# Fitting an antibody to a 4,5-dioxygenase

Let's begin with an arginine. It sits in a loop of our target, a 4,5-dioxygenase from Pseudomonadota, and both chains of our binder, an antibody Fv, gather around it. Every verdict on binding is a prediction from a modeled interface, so structures and outcomes alike are computed, not measured.

Here is the target: MIPADPARRSGESPAVESWHAHVYFDAATRDAAWALRERIVATFGAAMQMGRFHERPVGPHPRWSYQVAFKPEEFARIATWLALHHDGLDVFLHPNTGDALTDHRDRAIWIGRSHVLDLAVLGG

And here is the starting Fv: VH: EVQLVQSGAEVKKPGSSVKVSCKASGYTFSSYYISWVRQAPGQGLEWMGEIEPKYGLTYYAQKFQGRVTITADESTSTAYMELSSLRSEDTAVYYCARSRSDTPVLDYWGQGTLVTVSS VL: NFMLTQPHSVSESPGKTVTISCTRSSGSFLIHPLQWYQQRPGSAPTTVIYRRDERPSGVPDRFSGSIDSSSNSASLTISGLKTEDEADYYCQSTDDRGRLIVFGGGTKLTVL

The two are predicted to dock like this:
């Protein structure tokens, strides 16, 4: 009987505990980003958590941004809505699995244009 | 382990200034904000302001605008709060706390620094 | 500008359930994140609830948070009260941009 390979068992897909969607903007698109933020709140309410409105790059994000956090069961509804209503703003979505570097580097979903993240701030 | 260690208690005279330090460890200093919160004896928590250390950007409560200066030194992972023109009503415990950049949660707190202003 | 209003004190017997309220004068807890902090005498505050209803690791599940959008209020509920729960409790939220932090006035919980 061949024992199970620990590496293959540890290779199971990690659980997704939540999702983040980061809406990217700059000084020229600030008002559009704020308007979209208000529509996200009006549409989804308690189904998500709205983050700070950053008028500067923070963390790994190379642009101004705000975060929308939500549970995996909301993904289909929120991601679909963002794809249809992002109003030309770029949106970076990633899961949260406990491995922030991998989640941002390898598991990114982009609505609109992609951007190069500052991954060094995520440690590792 | 995230830790915030503050400088020791101080006794000051009215009209002087105080500068309290907050040394952070156990995390990437530039990835989080540092807030300052004070508590007068027998009173509630009062937010004074915060700093985003990477760019040195600060936000202050209106009550303290013009008297408080919050700074950070990335090379030593240390934040500072300086309060000028001290009065007896500034007697309080001053806390630093780590604030998340995504959500304004104060998730780790320093031990507090008692500042006594007496004539 | 907004205020967070809490009762000055609440009390309840060990093993019972208590609810501490926090009312926001303007804006909505649906869009402005809400935290709850516990402060025992002589100690720094600690987070017991964040983002309206989430618990940090190590916080017992007898602590729960909820909101009532119709009254624009939030509640911290502590079930199975223990004497160690005797503390001051503060709610906290922010302005629309998440820049200005505001605390409620605090609630003293006495466990009789």
């Amino acid at each position: 009987m061949i024992p199970a390979d620990p590496a293959r068992r540890s290779g199971e897909s990690p659980a997704v505990e939540s999702w983040h969607a980061h809406v990217y903007f700059d000084a020229a698109t600030r008002d559009a980003a704020w308007a979209l933020r208000e529509r996200i709140v009006a549409t989804f309410g308690a189904a998500m958590q709205m983050g700070r409105f950053h008028e500067r790059p923070v963390g790994p994000h190379p642009r101004w941004s705000y975060q929308v956090a939500f549970k995996p069961e909301e993904f289909a509804r929120i991601a679909t809505w963002l794809a249809l209503h992002h109003d030309g703003l770029d949106v970076f979505l990633h899961p949260n699995t406990g491995d922030a570097l991998t989640d941002h580097r390898d598991r990114a979903i982009w609505i609109g244009r992609s951007h190069v993240l500052d991954l060094a701030v995520l440690g590792g | 382990e995230v830790q915030l260690v503050q400088s020791g208690a101080e006794v000051k005279k009215p009209g002087s200034s105080v500068k309290v330090s907050c040394k952070a460890s156990g995390y990437t200093f530039s990835s989080y904000y540092i807030s300052w919160v004070r508590q007068a004896p027998g009173q509630g928590l009062e937010w004074m302001g915060e700093i985003e250390p990477k760019y040195g950007l600060t936000y202050y409560a209106q009550k303290f605008q013009g008297r408080v200066t919050i700074t950070a030194d990335e090379s030593t992972s240390t934040a500072y709060m300086e309060l000028s023109s001290l009065r007896s009503e500034d007697t309080a415990v001053y806390y630093c706390a780590r604030s998340r950049s995504d959500t304004p949660v104060l998730d780790y707190w320093g031990q507090g620094t008692l500042v006594t202003v007496s004539s | 500008n907004f205020m967070l209003t809490q009762p000055h004190s609440v009390s309840e017997s060990p093993g019972k359930t208590v609810t501490i309220s926090c009312t926001r004068s303007s804006g909505s807890f649906l869009i402005h994140p809400l935290q709850w902090y516990q402060q025992r005498p002589g100690s720094a505050p600690t987070t017991v609830i964040y983002r309206r209803d989430e618990r940090p690791s190590g916080v017992p599940d007898r602590f729960s948070g909820s909101i009532d959008s119709s009254s624009n209020s939030a509640s911290l509920t502590i079930s199975g009260l223990k004497t160690e729960d005797e503390a001051d409790y503060y709610c906290q939220s922010t302005d629309d941009r998440g820049r200005l932090i505001v605390f409620g006035g605090g609630t003293k919980l006495t466990v009789l």

We number each chain sequentially, without an antibody scheme. Our arginine is target R52. Heavy E50 forms a salt bridge with it, heavy Y33 lies against it, and CDR-H3 and CDR-L3 supply hydrogen bonds. Each mutant is made from, and compared with, the best design so far, which we call the incumbent.

## 1. Light I31V

In the light I31V mutant, the binder's predicted hold on the target is essentially unchanged. This CDR-L1 isoleucine rests on target V41, in a helix. Valine, one carbon smaller, only grazes target V41 and M50, so the snugger contact seems to be worth little. We keep isoleucine.

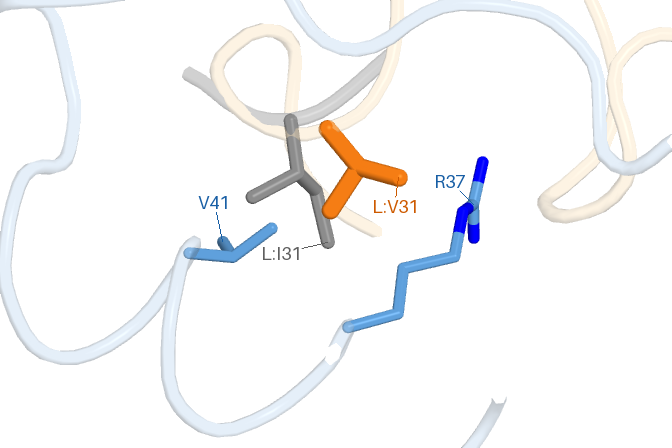
Light I31V near target R37 and V41, with the old side chain gray, the new one orange and target residues blue. In every panel, a dashed line is a polar contact in that particular model; the text goes by what most predictions agree on, which may be fewer bonds.

## 2. Light D96W

The light D96W replacement is predicted to hurt. In CDR-L3, the aspartate lies against target W34 while its backbone hydrogen-bonds to target R37. The mutant cannot be placed reliably on the target, so we have no contacts to explain the loss. Aspartate stays.

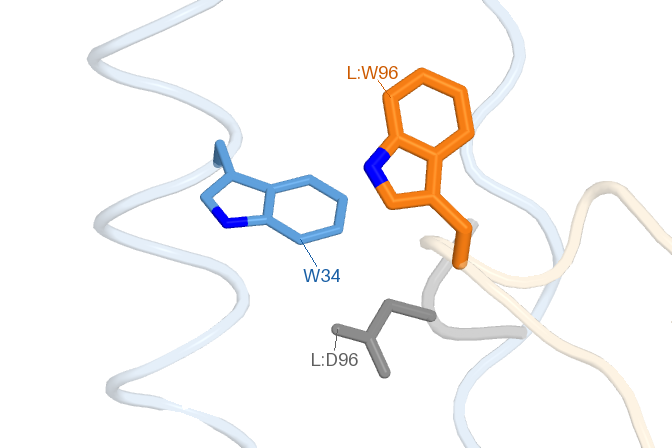
Light D96W, laid onto the earlier design's pose, beside target W34.

## 3. Heavy R100M

The binder with heavy R100M is expected to bind more avidly than the incumbent. Either residue at this CDR-H3 position bonds to target R52 through its backbone. Nearby, heavy D102 gains hydrogen bonds to target H54 and Q67, while heavy P104 loses its packing against target R52. Perhaps shedding a positive charge helps the loop settle around the target's arginine. We carry M100 forward.

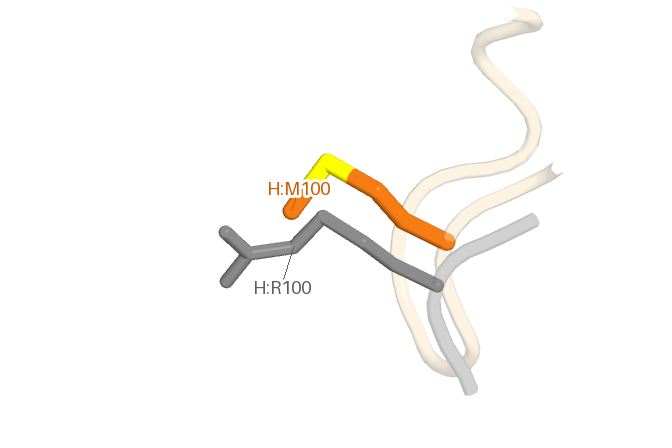
Heavy R100M, with no target residue close enough to be drawn.

## 4. Light R52N

With light R52N, the computed affinity falls sharply. This is the binder's own R52, in CDR-L2, and it hydrogen-bonds to target Q49 and the backbone of target M48. Asparagine scarcely reaches Q49 and is probably too short for the job. Light P33 now leans on target Q49, but heavy D102 loses its bond to target Q67. The incumbent stands.

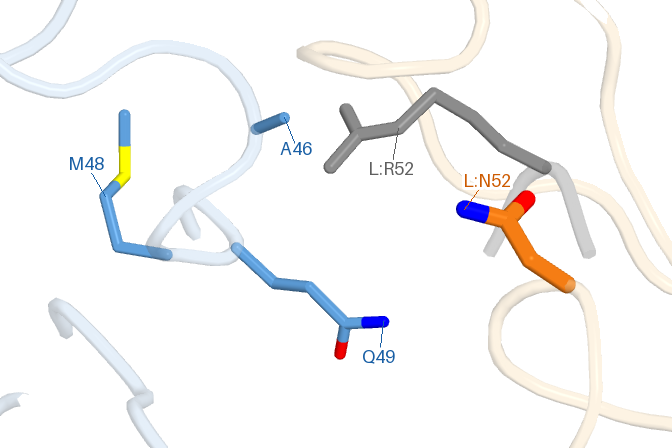
Light R52N beside target A46, M48 and Q49.

## 5. Heavy S101I

If we introduce heavy S101I, the predicted verdict is improvement. This CDR-H3 position keeps its backbone hydrogen bond to target R52, and isoleucine adds packing against target V58. The likely benefit is that a branched hydrocarbon covers the valine as a small, polar serine cannot. I101 joins M100 in the incumbent.

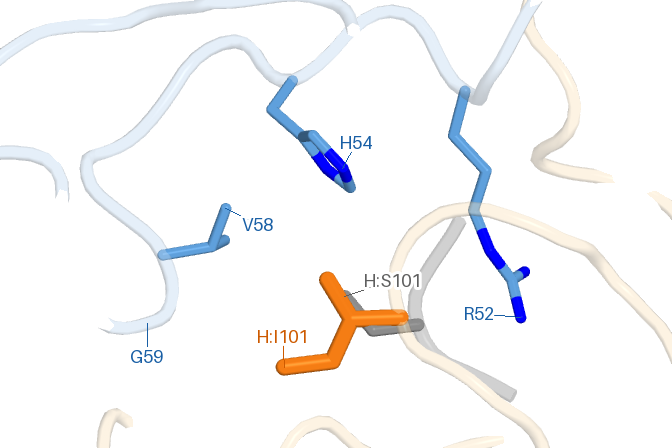
Heavy S101I among target R52, H54, V58 and G59.

## 6. Light D96Y

In the light D96Y mutant, the modeled grip is about the same. Tyrosine only brushes target W34, and the backbone bond to target R37 goes. Heavy Y33, S99 and M100 also lose contacts with target R52. In exchange, heavy K54 meets target V121, light L30 meets target V41, and light I31 meets target W34. The gains and losses apparently cancel, and we retain aspartate.

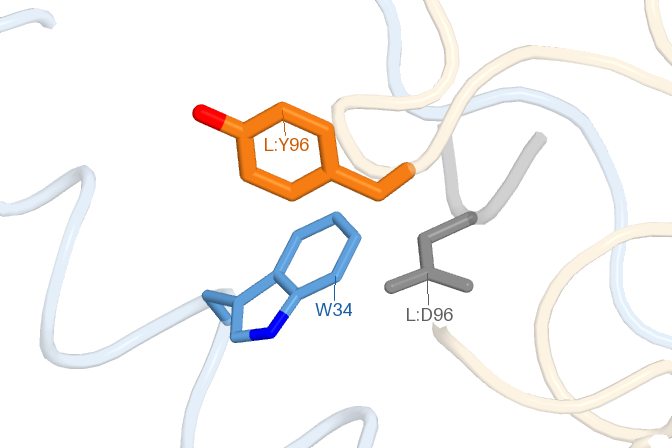
Light D96Y next to target W34.

## 7. Heavy D102Q

The heavy D102Q replacement seems to do nothing to predicted binding. Glutamine preserves this CDR-H3 residue's backbone pairing with target R52, its hydrogen bond to target H54 and its packing against target Q67. The negative charge and the hydrogen bond to Q67 disappear, which suggests that neither is essential. D102 remains.

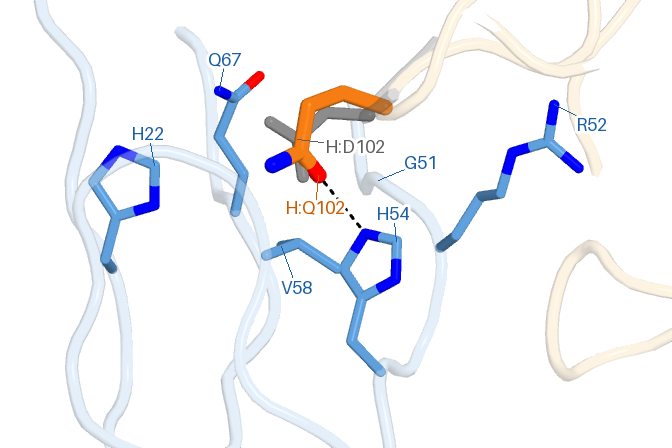
Heavy D102Q amid target residues including R52, H54 and Q67.

## 8. Light L30Y

The binder with light L30Y is expected to bind about as avidly as the incumbent. Leucine and tyrosine both reach from CDR-L1 to lie on target G45 and A46. Such small residues may offer a ring little extra surface. We stay with leucine.

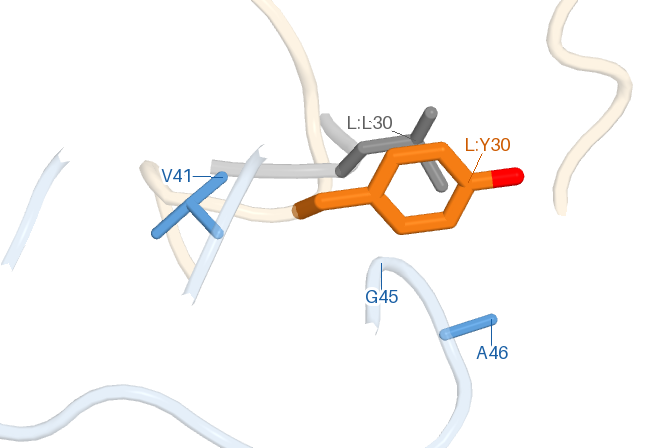
Light L30Y near target V41, G45 and A46.

## 9. Heavy Y108F

With heavy Y108F, the computed affinity stays roughly where it was. Tyrosine, at the end of CDR-H3, just skims target M1, whereas phenylalanine settles against it. A ring without a hydroxyl suits methionine, but a contact at the tip of the target chain may count for little. Tyrosine is kept.

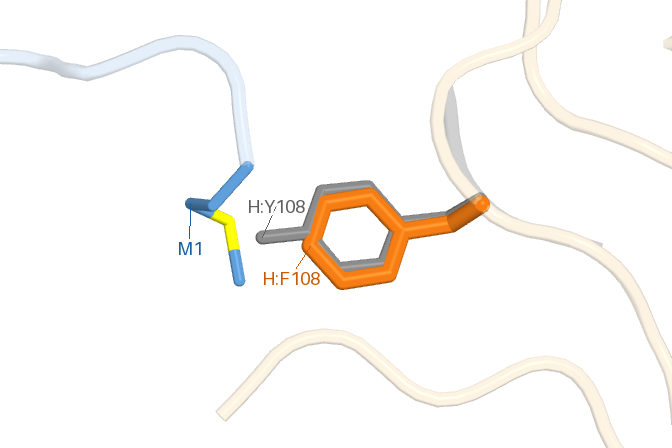
Heavy Y108F beside target M1.

## 10. Light R52T

If we introduce light R52T, the prediction is impaired binding. Like asparagine, threonine gives up the hydrogen bonds to target Q49 and the M48 backbone, leaving only a glancing contact with Q49. The penalty is smaller this time, but both mutants suggest that polarity without arginine's reach is insufficient. Arginine stays.

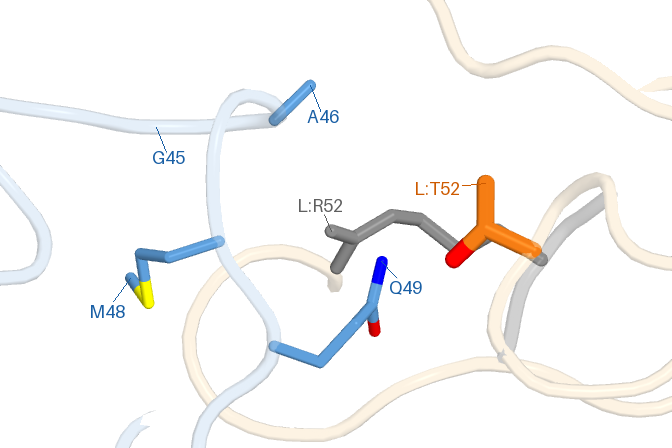
Light R52T near target G45, A46, M48 and Q49.

## 11. Heavy E52F

In the heavy E52F mutant, the predicted hold is stronger. This CDR-H2 glutamate has no consistent partner on the target, whereas phenylalanine packs against target V58, which heavy I101 also touches. Heavy Y55 gains packing and a hydrogen bond at target P57, while heavy L57 lets go of target R56. Better hydrophobic cover for V58 and the new tyrosine contacts may both contribute. F52 enters the incumbent.

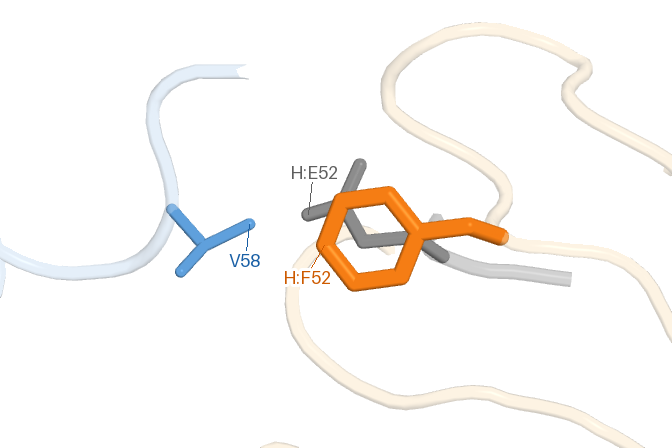
Heavy E52F next to target V58.

## 12. Heavy Y33R

The heavy Y33R replacement appears to hurt modeled binding. The CDR-H1 tyrosine lies against target R52, and aromatic rings are good company for arginine. The new arginine still packs there but brings two positive charges close together. Repulsion is the likely cost, although contacts also shift at heavy Y55 and light R52. We keep tyrosine.

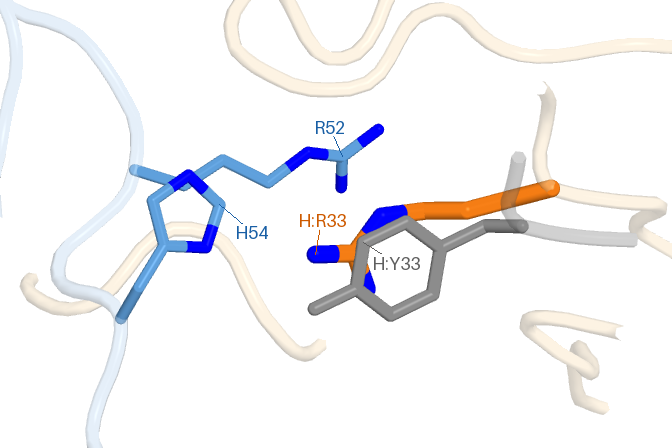
Heavy Y33R beside target R52 and H54.

## 13. Heavy Y55V

The binder with heavy Y55V is expected to bind less avidly than the incumbent. From CDR-H2, tyrosine spans target R56 and P57 and hydrogen-bonds to the proline's backbone. Valine, with neither the length nor the hydroxyl, hardly meets R56. Heavy L57 regains its contact with target R56, apparently without making up the difference. Y55 remains.

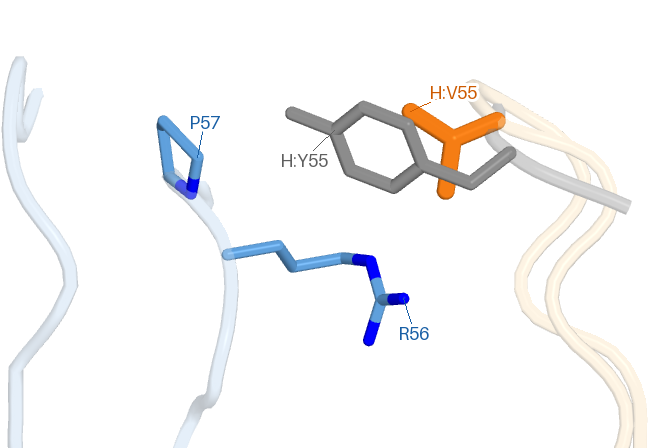
Heavy Y55V near target R56 and P57.

## 14. Heavy P104Q

With heavy P104Q, the predicted affinity falls. In the incumbent, this CDR-H3 proline again rests against target R52, and glutamine does too, so the local contact does not explain the result. Elsewhere, heavy M100 loses its backbone bond to target R52, and light R97 loses its backbone pairing and packing with target F53. New contacts include a salt bridge from light R97 to target E55. Proline's rigidity may help hold the surrounding loops in register, and we keep it.

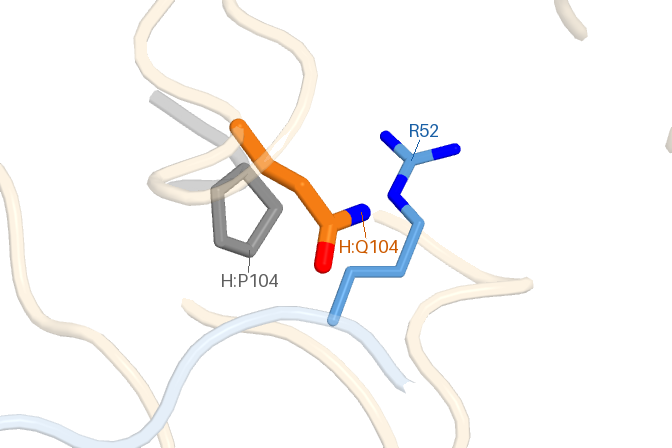
Heavy P104Q beside target R52.

## What this target wants

The best design of the series carries heavy R100M + S101I + E52F. It ranks far above the start in predicted binding, and its interface is modeled with confidence.

Here is its sequence: VH: EVQLVQSGAEVKKPGSSVKVSCKASGYTFSSYYISWVRQAPGQGLEWMGEIFPKYGLTYYAQKFQGRVTITADESTSTAYMELSSLRSEDTAVYYCARSMIDTPVLDYWGQGTLVTVSS VL: NFMLTQPHSVSESPGKTVTISCTRSSGSFLIHPLQWYQQRPGSAPTTVIYRRDERPSGVPDRFSGSIDSSSNSASLTISGLKTEDEADYYCQSTDDRGRLIVFGGGTKLTVL

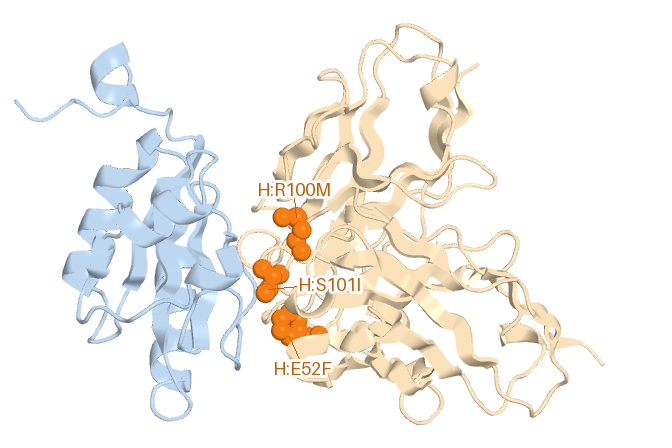
The whole final complex, with the target pale blue, the binder pale orange and the side chains that differ from the start as orange spheres.

So we return to target R52. The predictions favor surrounding it with an aromatic ring at heavy 33, a proline at heavy 104 and CDR-H3 backbone hydrogen bonds, with neutral methionine preferred to arginine at heavy 100. The salt bridge from heavy E50 persists, though no mutant tests it. Next door, they favor hydrophobic side chains at heavy 52 and 101 for target V58, and tyrosine at heavy 55 for target R56 and P57.

On the light chain, they favor a long hydrogen-bond donor, arginine, at position 52, reaching target M48 and Q49. Light 30 and 31, like heavy 102 and 108, tolerate the replacements tried, while light 96 accepts tyrosine but not tryptophan. Above all, the predictions steer us away from placing positive charge beside target R52, and from shortening light R52 or heavy Y55.